The binder covers a mostly helical patch of its target, where exposed hydrophobic side chains lie among lysines and arginines. That target is HPr from Bacillota, the phosphocarrier protein of the phosphotransferase system, and the binder is a nanobody. Nothing here is measured: structures and binding effects alike are computational predictions.

Target: MIQFTYTIQDPQGIHARPAGMLVKEAAKFQSKCSVAGNGKTGDLKRIFSLMGMGIKAGMELTVSVEGPDEKEAAAALEAFLKANL

Starting nanobody: QVQLQESGGGLVQAGGSLRLTCALSERIASFYDFGWFRQPPGKEREFVASLHVSDGSTHYTDSVKGRFTISRDNAENTLYLQMNSLKTEDTAVYYCAAYRLSRGGGRPNELYWGQGTQVTVSS

Here is the predicted structure of the unmutated complex.
């Protein structure tokens, strides 16, 4: 299992468009991709779970990745967050 | 054009049950995820439940776990929310939602919402 944290920079937080893009990125990998933030937990492969967390600008997420491709998935997800959120 | 139509809302006494139905204009298999959301009076729309199409797995907000069940009927192109042991706090307009995973870059929003159905739970 690999964990990393990231603080959301997008002024609108994780709204529908970046939520869909993030889910699309996570869906490339076989590993489980979970997220914690705003006192809630969610699944990065389920857009409505992710949107239901209500993540806003300045909030810190903890991303947890576990599976056969966890190293590649964690790297890709962290890069995606830095580039898009 | 994707269309979602909720039905099955109404007035029910606390402790009762309702089953919400969401009729889809397209096949369930063409979507990535489904969800139910609700908007209580004077509050923002909040997540209730989701269903992942490929493996049928579900996720629920804590306040409804053990009481609500999201399900589907592929043959009828229908999504359900079975609501048991209803509480006055469950009073809200309930919305179904569908998400289609975009294949190409540049495609806009693939997120679709129904118009909502009112659920009122009286004590």
């Amino acid at each position: 299992m690999i964990q990393f944290t990231y603080t959301i920079q997008d002024p609108q937080g994780i709204h529908a468009r970046p939520a869909g893009m993030l889910v699309k990125e996570a869906a490339k990998f076989q590993s489980k991709c979970s997220v914690a933030g705003n006192g809630k937990t969610g699944d990065l492969k389920r857009i409505f779970s992710l949107m239901g967390m209500g993540i806003k600008a300045g909030m810190e997420l903890t991303v947890s990745v576990e599976g056969p491709d966890e190293k590649e998935a964690a790297a890709a997800l962290e890069a995606f967050l830095k580039a898009n959120l | 054009q994707v269309q979602l139509q909720e039905s099955g809302g109404g007035l029910v006494q606390a402790g009762g049950s309702l089953r919400l139905t969401c009729a889809l204009s397209e096949r369930i298999a063409s979507f990535y995820d489904f969800g139910w959301f609700r908007q209580p009076p004077g509050k923002e729309r909040e997540f209730v439940a989701s269903l992942h199409v490929s493996d049928g797995s579900t996720h629920y907000t804590d306040s409804v776990k053990g009481r609500f069940t999201i399900s589907r009927d592929n043959a009828e192109n229908t999504l359900y929310l079975q609501m048991n042991s209803l509480k006055t706090e469950d009073t809200a307009v309930y919305y179904c939602a569908a998400y289609r995973l975009s294949r190409g870059g540049g495609r806009p929003n693939e997120l679709y919402w129904g118009q909502g159905t009112q659920v009122t739970v009286s004590s």

Numbering is sequential along each chain, without an antibody scheme. At the start, the nanobody's D33, F37, F47, A97, Y99 and L111 surround the target's F48. CDR2 meets the target's R46, while CDR3 reaches the helix carrying G20 and K24. Mutations are always in the nanobody, and each design is compared with the best so far, the baseline.

## Design 1: Y32M+L101R

In a word, the prediction for Y32M+L101R is "worse". In CDR1, Y32 packs against the target's V23 and hydrogen-bonds to the K45 backbone, while methionine makes no lasting contact. In CDR3, L101 rests on the target's K24, but arginine ends up near R46 in a shifted pose, where like charges may repel.

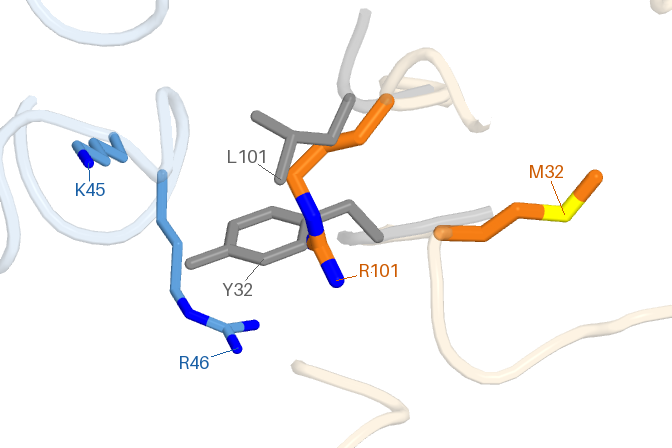
Y32M+L101R near the target's K45 and R46, with old side chains gray, new ones orange and target residues blue. Each close-up shows one of several predicted models, with close polar atoms joined by dashes; the discussion ignores those that don't recur across predictions.

## Design 2: G35M+H52E+S102H

Following G35M+H52E+S102H, the complex is predicted to be far less stable. No reliable pose emerges, so the new contacts are unknown. In the baseline, G35 grazes the target's F48, H52 packs on R46, and the backbone of S102 hydrogen-bonds to K24. One possibility is that methionine crowds F48.

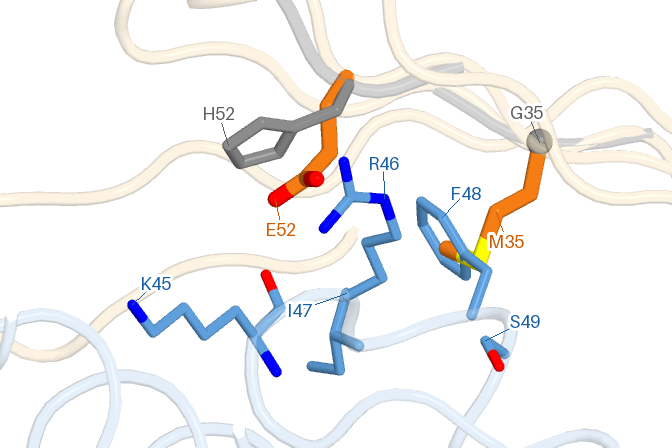
H52E and G35M on the baseline pose, beside the target's R46, I47 and F48.

## Design 3: G35Y+S50I+S102W+L111Y

Consider G35Y+S50I+S102W+L111Y, which is expected to worsen binding greatly. Again the nanobody finds no convincing position. All four residues grow, and three border the target's F48: G35 and S50 touch it lightly, while L111 packs against it and M51. Overcrowding is a plausible cause.

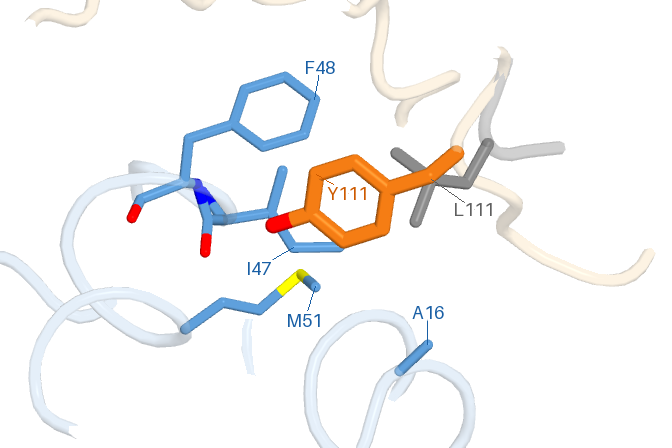
L111Y on the baseline pose, near the target's A16, I47, F48 and M51.

## Design 4: S57N+Y99F

Carrying S57N+Y99F, the nanobody should attach more firmly. F99 keeps the tyrosine's packing on the target's G20, I47 and F48, but has no hydroxyl to bond to the G20 backbone. In CDR2, N57 only brushes the target's R46, to which serine was hydrogen-bonded. Losing two hydrogen bonds does not explain a gain, though a plain ring may suit this hydrophobic spot. Both mutations enter the baseline.

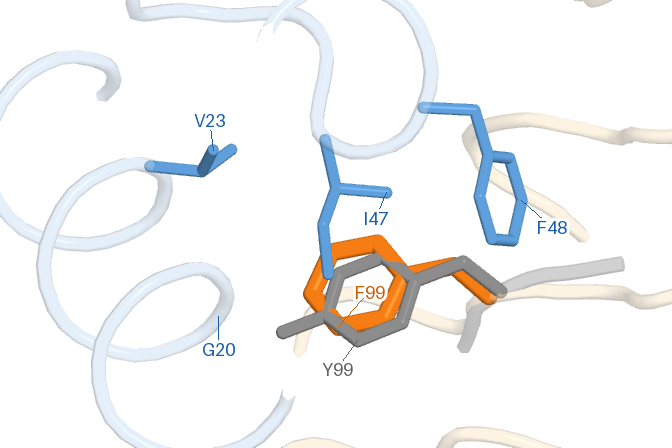
Y99F among the target's G20, V23, I47 and F48.

## Design 5: D33F+L111F

The model suggests that D33F+L111F leaves affinity far lower than before. There is no trustworthy pose to inspect. D33 lies against the target's R46, I47 and F48 and hydrogen-bonds to the I47 backbone, a bond that a phenyl ring cannot make. A second ring replacing L111 may also crowd F48.

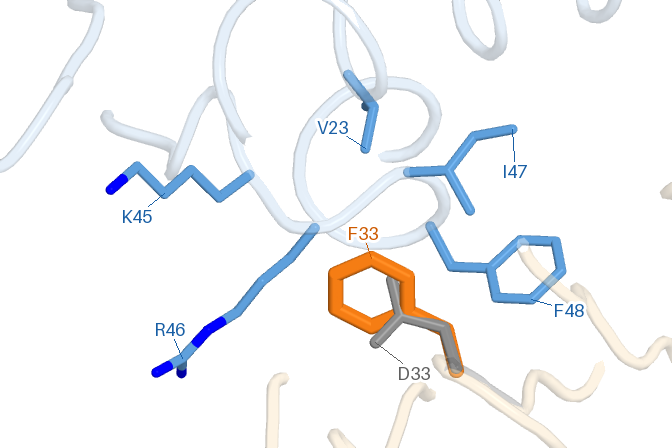
D33F on the baseline pose, beside the target's R46, I47 and F48.

## Design 6: H52Q+F99L

When H52Q+F99L is applied, contact with the target should weaken sharply. The nanobody adopts a different pose, with Q52 hardly reaching the target's R46, which histidine packed against. L99 meets the target's R46 and F48, leaving G20 and I47 behind. Flat rings may help seat the binder, but two are removed at once, so their roles cannot be separated.

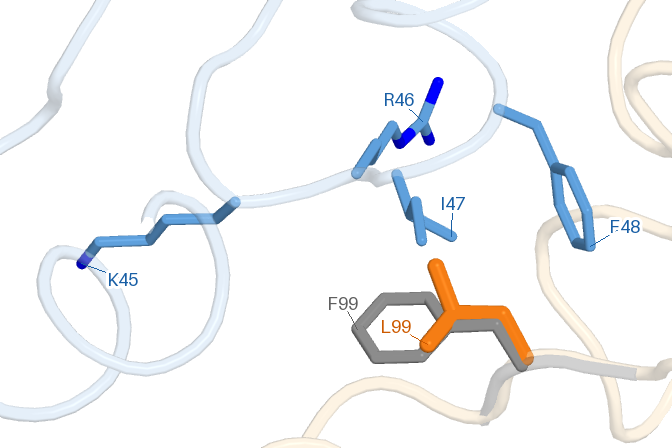
F99L near the target's R46, I47 and F48, with the old binder laid onto the new pose.

## Design 7: F34L+H52F+N109S

The short verdict on F34L+H52F+N109S is "much worse", as predicted binding goes. F52 extends the histidine's packing from the target's R46 to F48 and S49, and position 34 still only skims F48. S109 gives up the asparagine's hydrogen bond to the target's G20 backbone and its packing on K24. The pose shifts, and the binder's Y32 and D33 lose their bonds to the target's backbone, which may outweigh the new packing.

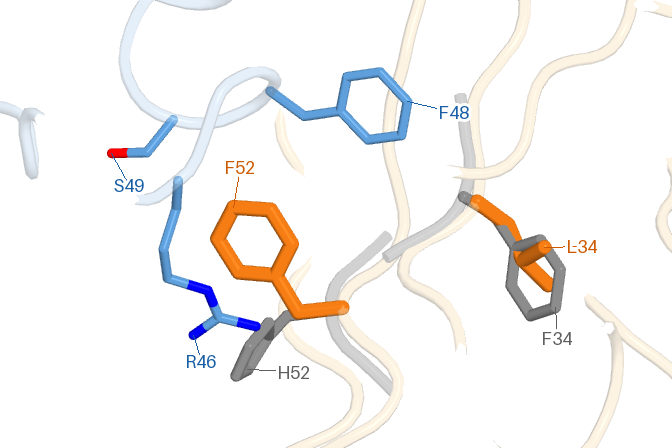
H52F and F34L near the target's R46, F48 and S49, with the old binder laid onto the new pose.

## Design 8: D55N+R107H+L111I

With D55N+R107H+L111I, the modelled complex is less stable. I111 reaches the target's A16 and I47 as well as F48, but neutral N55 loses the aspartate's salt bridge to R46. H107 also drops the arginine's faint contact with the target's K24. The missing charge pair is a reasonable suspect, though it is not tested alone.

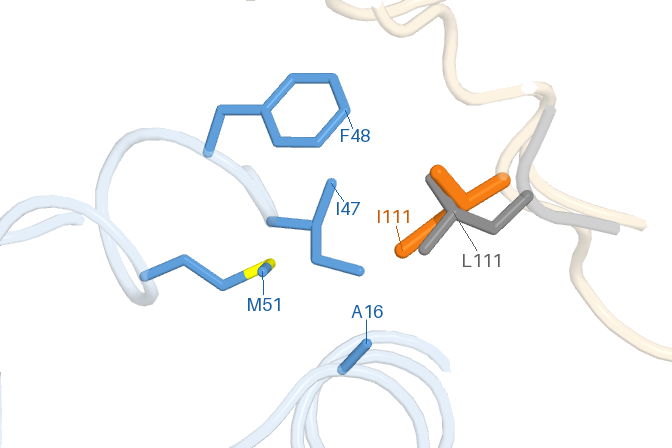
L111I beside the target's A16, I47, F48 and M51.

## Design 9: F34I+G35L+N109R

Next comes F34I+G35L+N109R, which is computed to worsen binding severely. No dependable pose is found. Arginine replaces the asparagine bonded to the target's G20 backbone, bringing positive charge toward K24. All three designs that enlarge the binder's G35 lose their pose, suggesting that the target's F48 needs that space, although each carries other mutations.

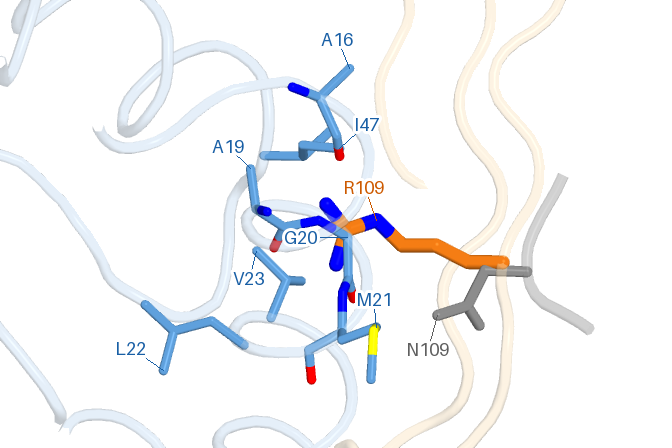
N109R on the baseline pose, near the target's G20, M21 and V23.

## Design 10: Y32S+F34L+R103L+N109S

Carrying Y32S+F34L+R103L+N109S, the nanobody is predicted to hold on more firmly. L103 packs on the target's A27, where arginine had no steady partner, and L34 stays marginal to F48. S32 loses the tyrosine's contacts with the target's V23 and K45, S109 gives up the bond to G20, and D33 loses its bond to I47. The new hydrophobic contact may compensate.

F34L and N109S also appear in design 7, so their effect seems to depend on their company. All four mutations are carried forward.

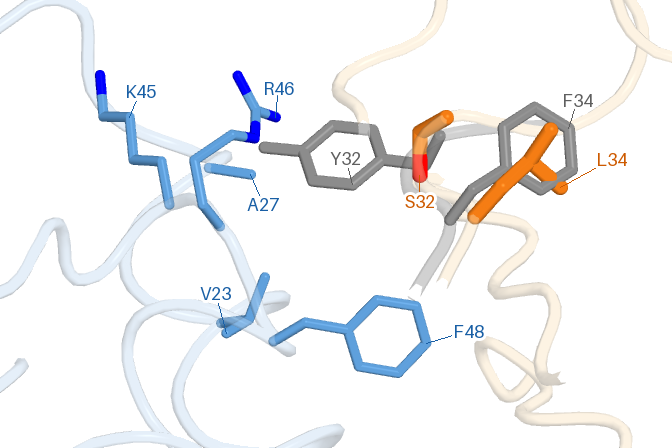
Y32S and F34L near the target's V23, K45, R46 and F48.

## Design 11: S50T+L111P

The model puts affinity higher with S50T+L111P. T50 packs on the target's F48, as serine did. P111 trades the leucine's contact with the target's M51 for A16 and I47 while keeping F48, and nearby S109 settles against G20 and M21. Isoleucine reaches the same three residues in design 8, so proline may offer something more, perhaps a stiffer CDR3. Both mutations join the baseline.

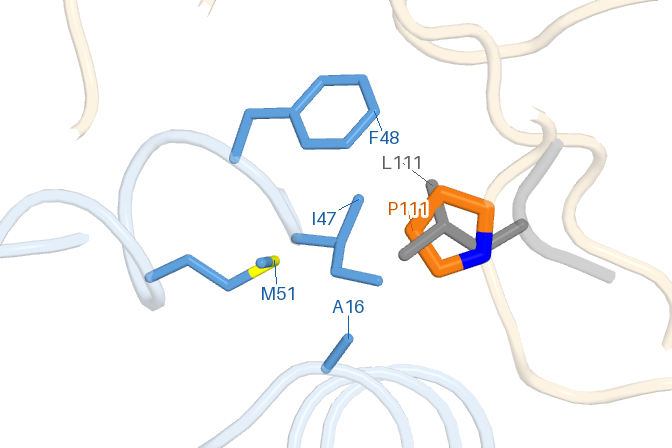
L111P among the target's A16, I47, F48 and M51.

## Design 12: H52F+G105P

When H52F+G105P is applied, binding should stay about the same. F52 lies on the target's R46 just as histidine does, and position 105 has no stable contact either way. The binder's L103 and R107 gain contacts with the target's K24, while D33 loses a salt bridge to R46, and these changes may cancel. The baseline is unchanged.

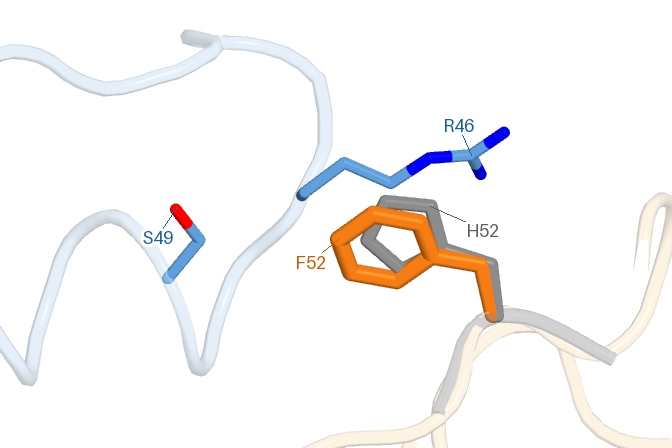
H52F beside the target's R46 and S49.

## Design 13: D33E+S109N+P111L

Summed up, the forecast for D33E+S109N+P111L is "far worse". The longer E33 hydrogen-bonds to the backbone of the target's I47 and F48 but lacks the aspartate's salt bridge to R46. N109 swaps packing on the target's G20 and M21 for a bond to G20, and L111 keeps only F48. The binder's L101 also leaves the target's A27, and E110 loses its salt bridge to R17. The added hydrogen bonds apparently cannot cover these losses.

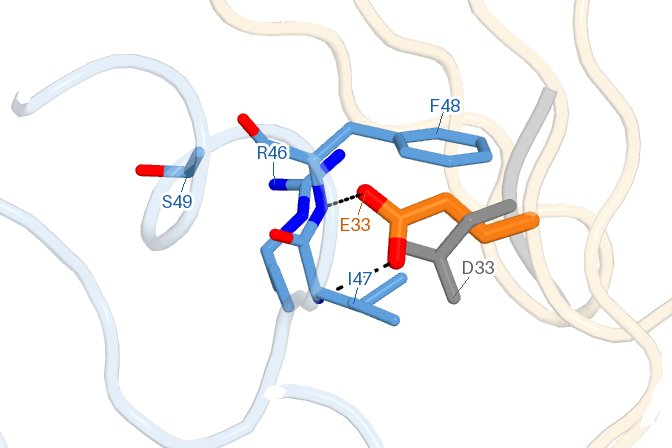
D33E against the target's R46, I47 and F48.

## Design 14: S32D+L34V+L101F+G104L

Following S32D+L34V+L101F+G104L, predicted stability drops steeply. F101 covers the same target residues as leucine (V23, K24 and A27), V34 still just grazes F48, and D32 loses the serine's light touch on R46. L104 lacks the glycine's backbone hydrogen bond to the target's K24. The loop may need glycine's flexibility, but the contacts alone hardly explain so large a drop.

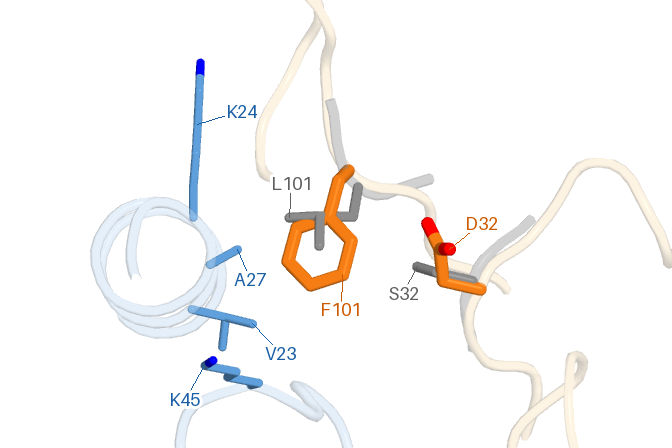
L101F and S32D near the target's V23, K24, A27 and K45.

## Design 15: S32N+F99Y

Consider S32N+F99Y, which is expected to weaken binding. Y99 regains its hydrogen bond to the target's G20 backbone and packs as phenylalanine does, while N32 no longer brushes R46. The binder's H59 and S109 lose the target's S49 and M21, respectively. Together with design 4, this hints that burying the hydroxyl costs more than its bond repays, though neither design isolates it.

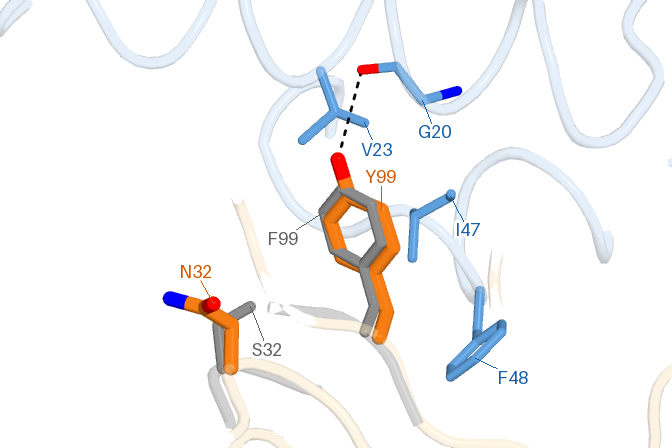
F99Y and S32N, with the target's G20, V23, I47 and F48.

## Design 16: L34F+T50S

With L34F+T50S, the nanobody should attach less firmly. Both positions return to their starting residues with little local change: position 34 skims the target's F48, and position 50 packs on it. The cost may be indirect, since the binder's D33 loses its salt bridge to the target's R46 and H59 comes off S49.

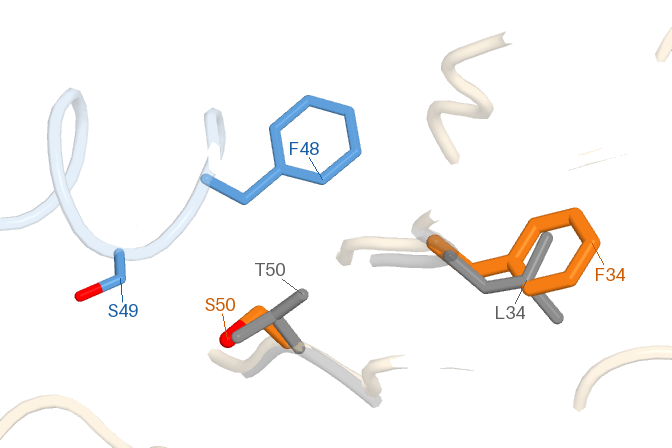
T50S and L34F near the target's F48 and S49.

## Design 17: T50P+H52F+R100K

The model suggests that T50P+H52F+R100K raises affinity. P50 eases away from the target's F48, while F52 spreads from R46 onto F48 and S49. K100 just reaches the target's K24, unlike arginine. The binder's D33 exchanges its salt bridge to R46 for packing, and hydrogen-bonds to the backbone of I47 and F48. The binder's E44 loses a salt bridge to the target's K56, and H59 leaves S49.

Given designs 7 and 12, F52 seems to need suitable neighbors, and proline may make room for it. All three mutations are kept.

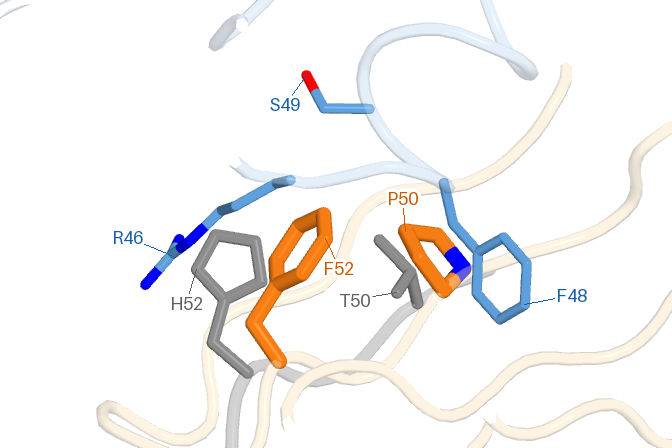
H52F and T50P beside the target's R46, F48 and S49.

## Design 18: L34W+R107Y+E110L+P111L

When L34W+R107Y+E110L+P111L is applied, binding should weaken considerably. L110 loses the glutamate's contact with the target's R17, L111 gives up A16 and I47, and Y107 lacks the arginine's backbone bond to K24. W34 remains marginal to the target's F48. The binder's D55 also loses its salt bridge to R46, and new backbone bonds from S32 and S102 seem insufficient to make up the difference.

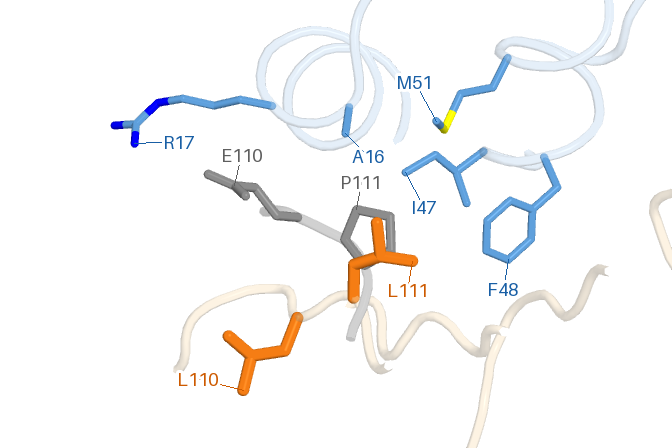
P111L and E110L near the target's A16, R17, I47 and F48.

## What the target wants

Design 17 is the best overall, predicted to bind far better than the starting nanobody and with a confidently modelled interface. It carries Y32S+F34L+S50P+H52F+S57N+Y99F+R100K+R103L+N109S+L111P.

Final nanobody: QVQLQESGGGLVQAGGSLRLTCALSERIASFSDLGWFRQPPGKEREFVAPLFVSDGNTHYTDSVKGRFTISRDNAENTLYLQMNSLKTEDTAVYYCAAFKLSLGGGRPSEPYWGQGTQVTVSS

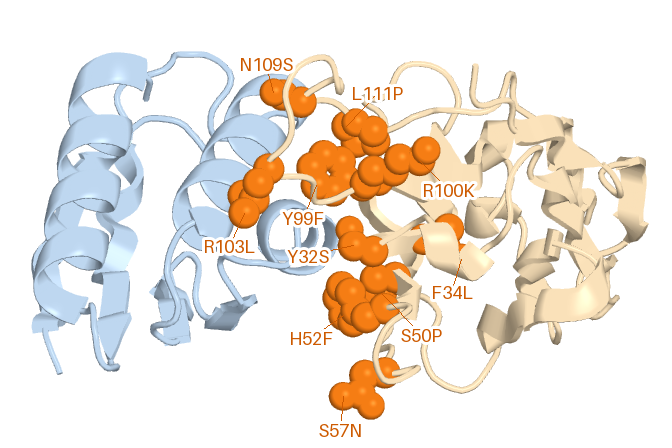
The whole final complex, with the target pale blue, the nanobody pale orange and side chains that differ from the start as orange spheres.

The predictions favor a snug, largely hydrophobic socket for the target's F48, built from the binder's F37, F47, F52, A97 and P111, with glycine left at 35. At its edge, they favor aspartate at 33 to meet the backbone of the target's I47 and F48. The target's R46 is met by the binder's acidic D55, a hydrogen bond from S54 and the ring of F52.

Along CDR3, they favor phenylalanine at 99 against the target's G20, V23, K24 and I47, and leucines at 101 and 103 around A27. The binder's backbone at 107 and 108 bonds to the target's K24, small S109 rests on M21, acidic E110 faces R17, and compact P111 reaches A16 and I47.

The predictions disfavor designs with bulk at the binder's 33, 35 or 102, aromatic rings or a return to leucine at 111, neutral replacements for D55 or E110, or added positive charge near the target's basic residues. Extra hydrogen bonds do not reliably help. Since every design changes several residues, these preferences are best read as combinations that work together in the model.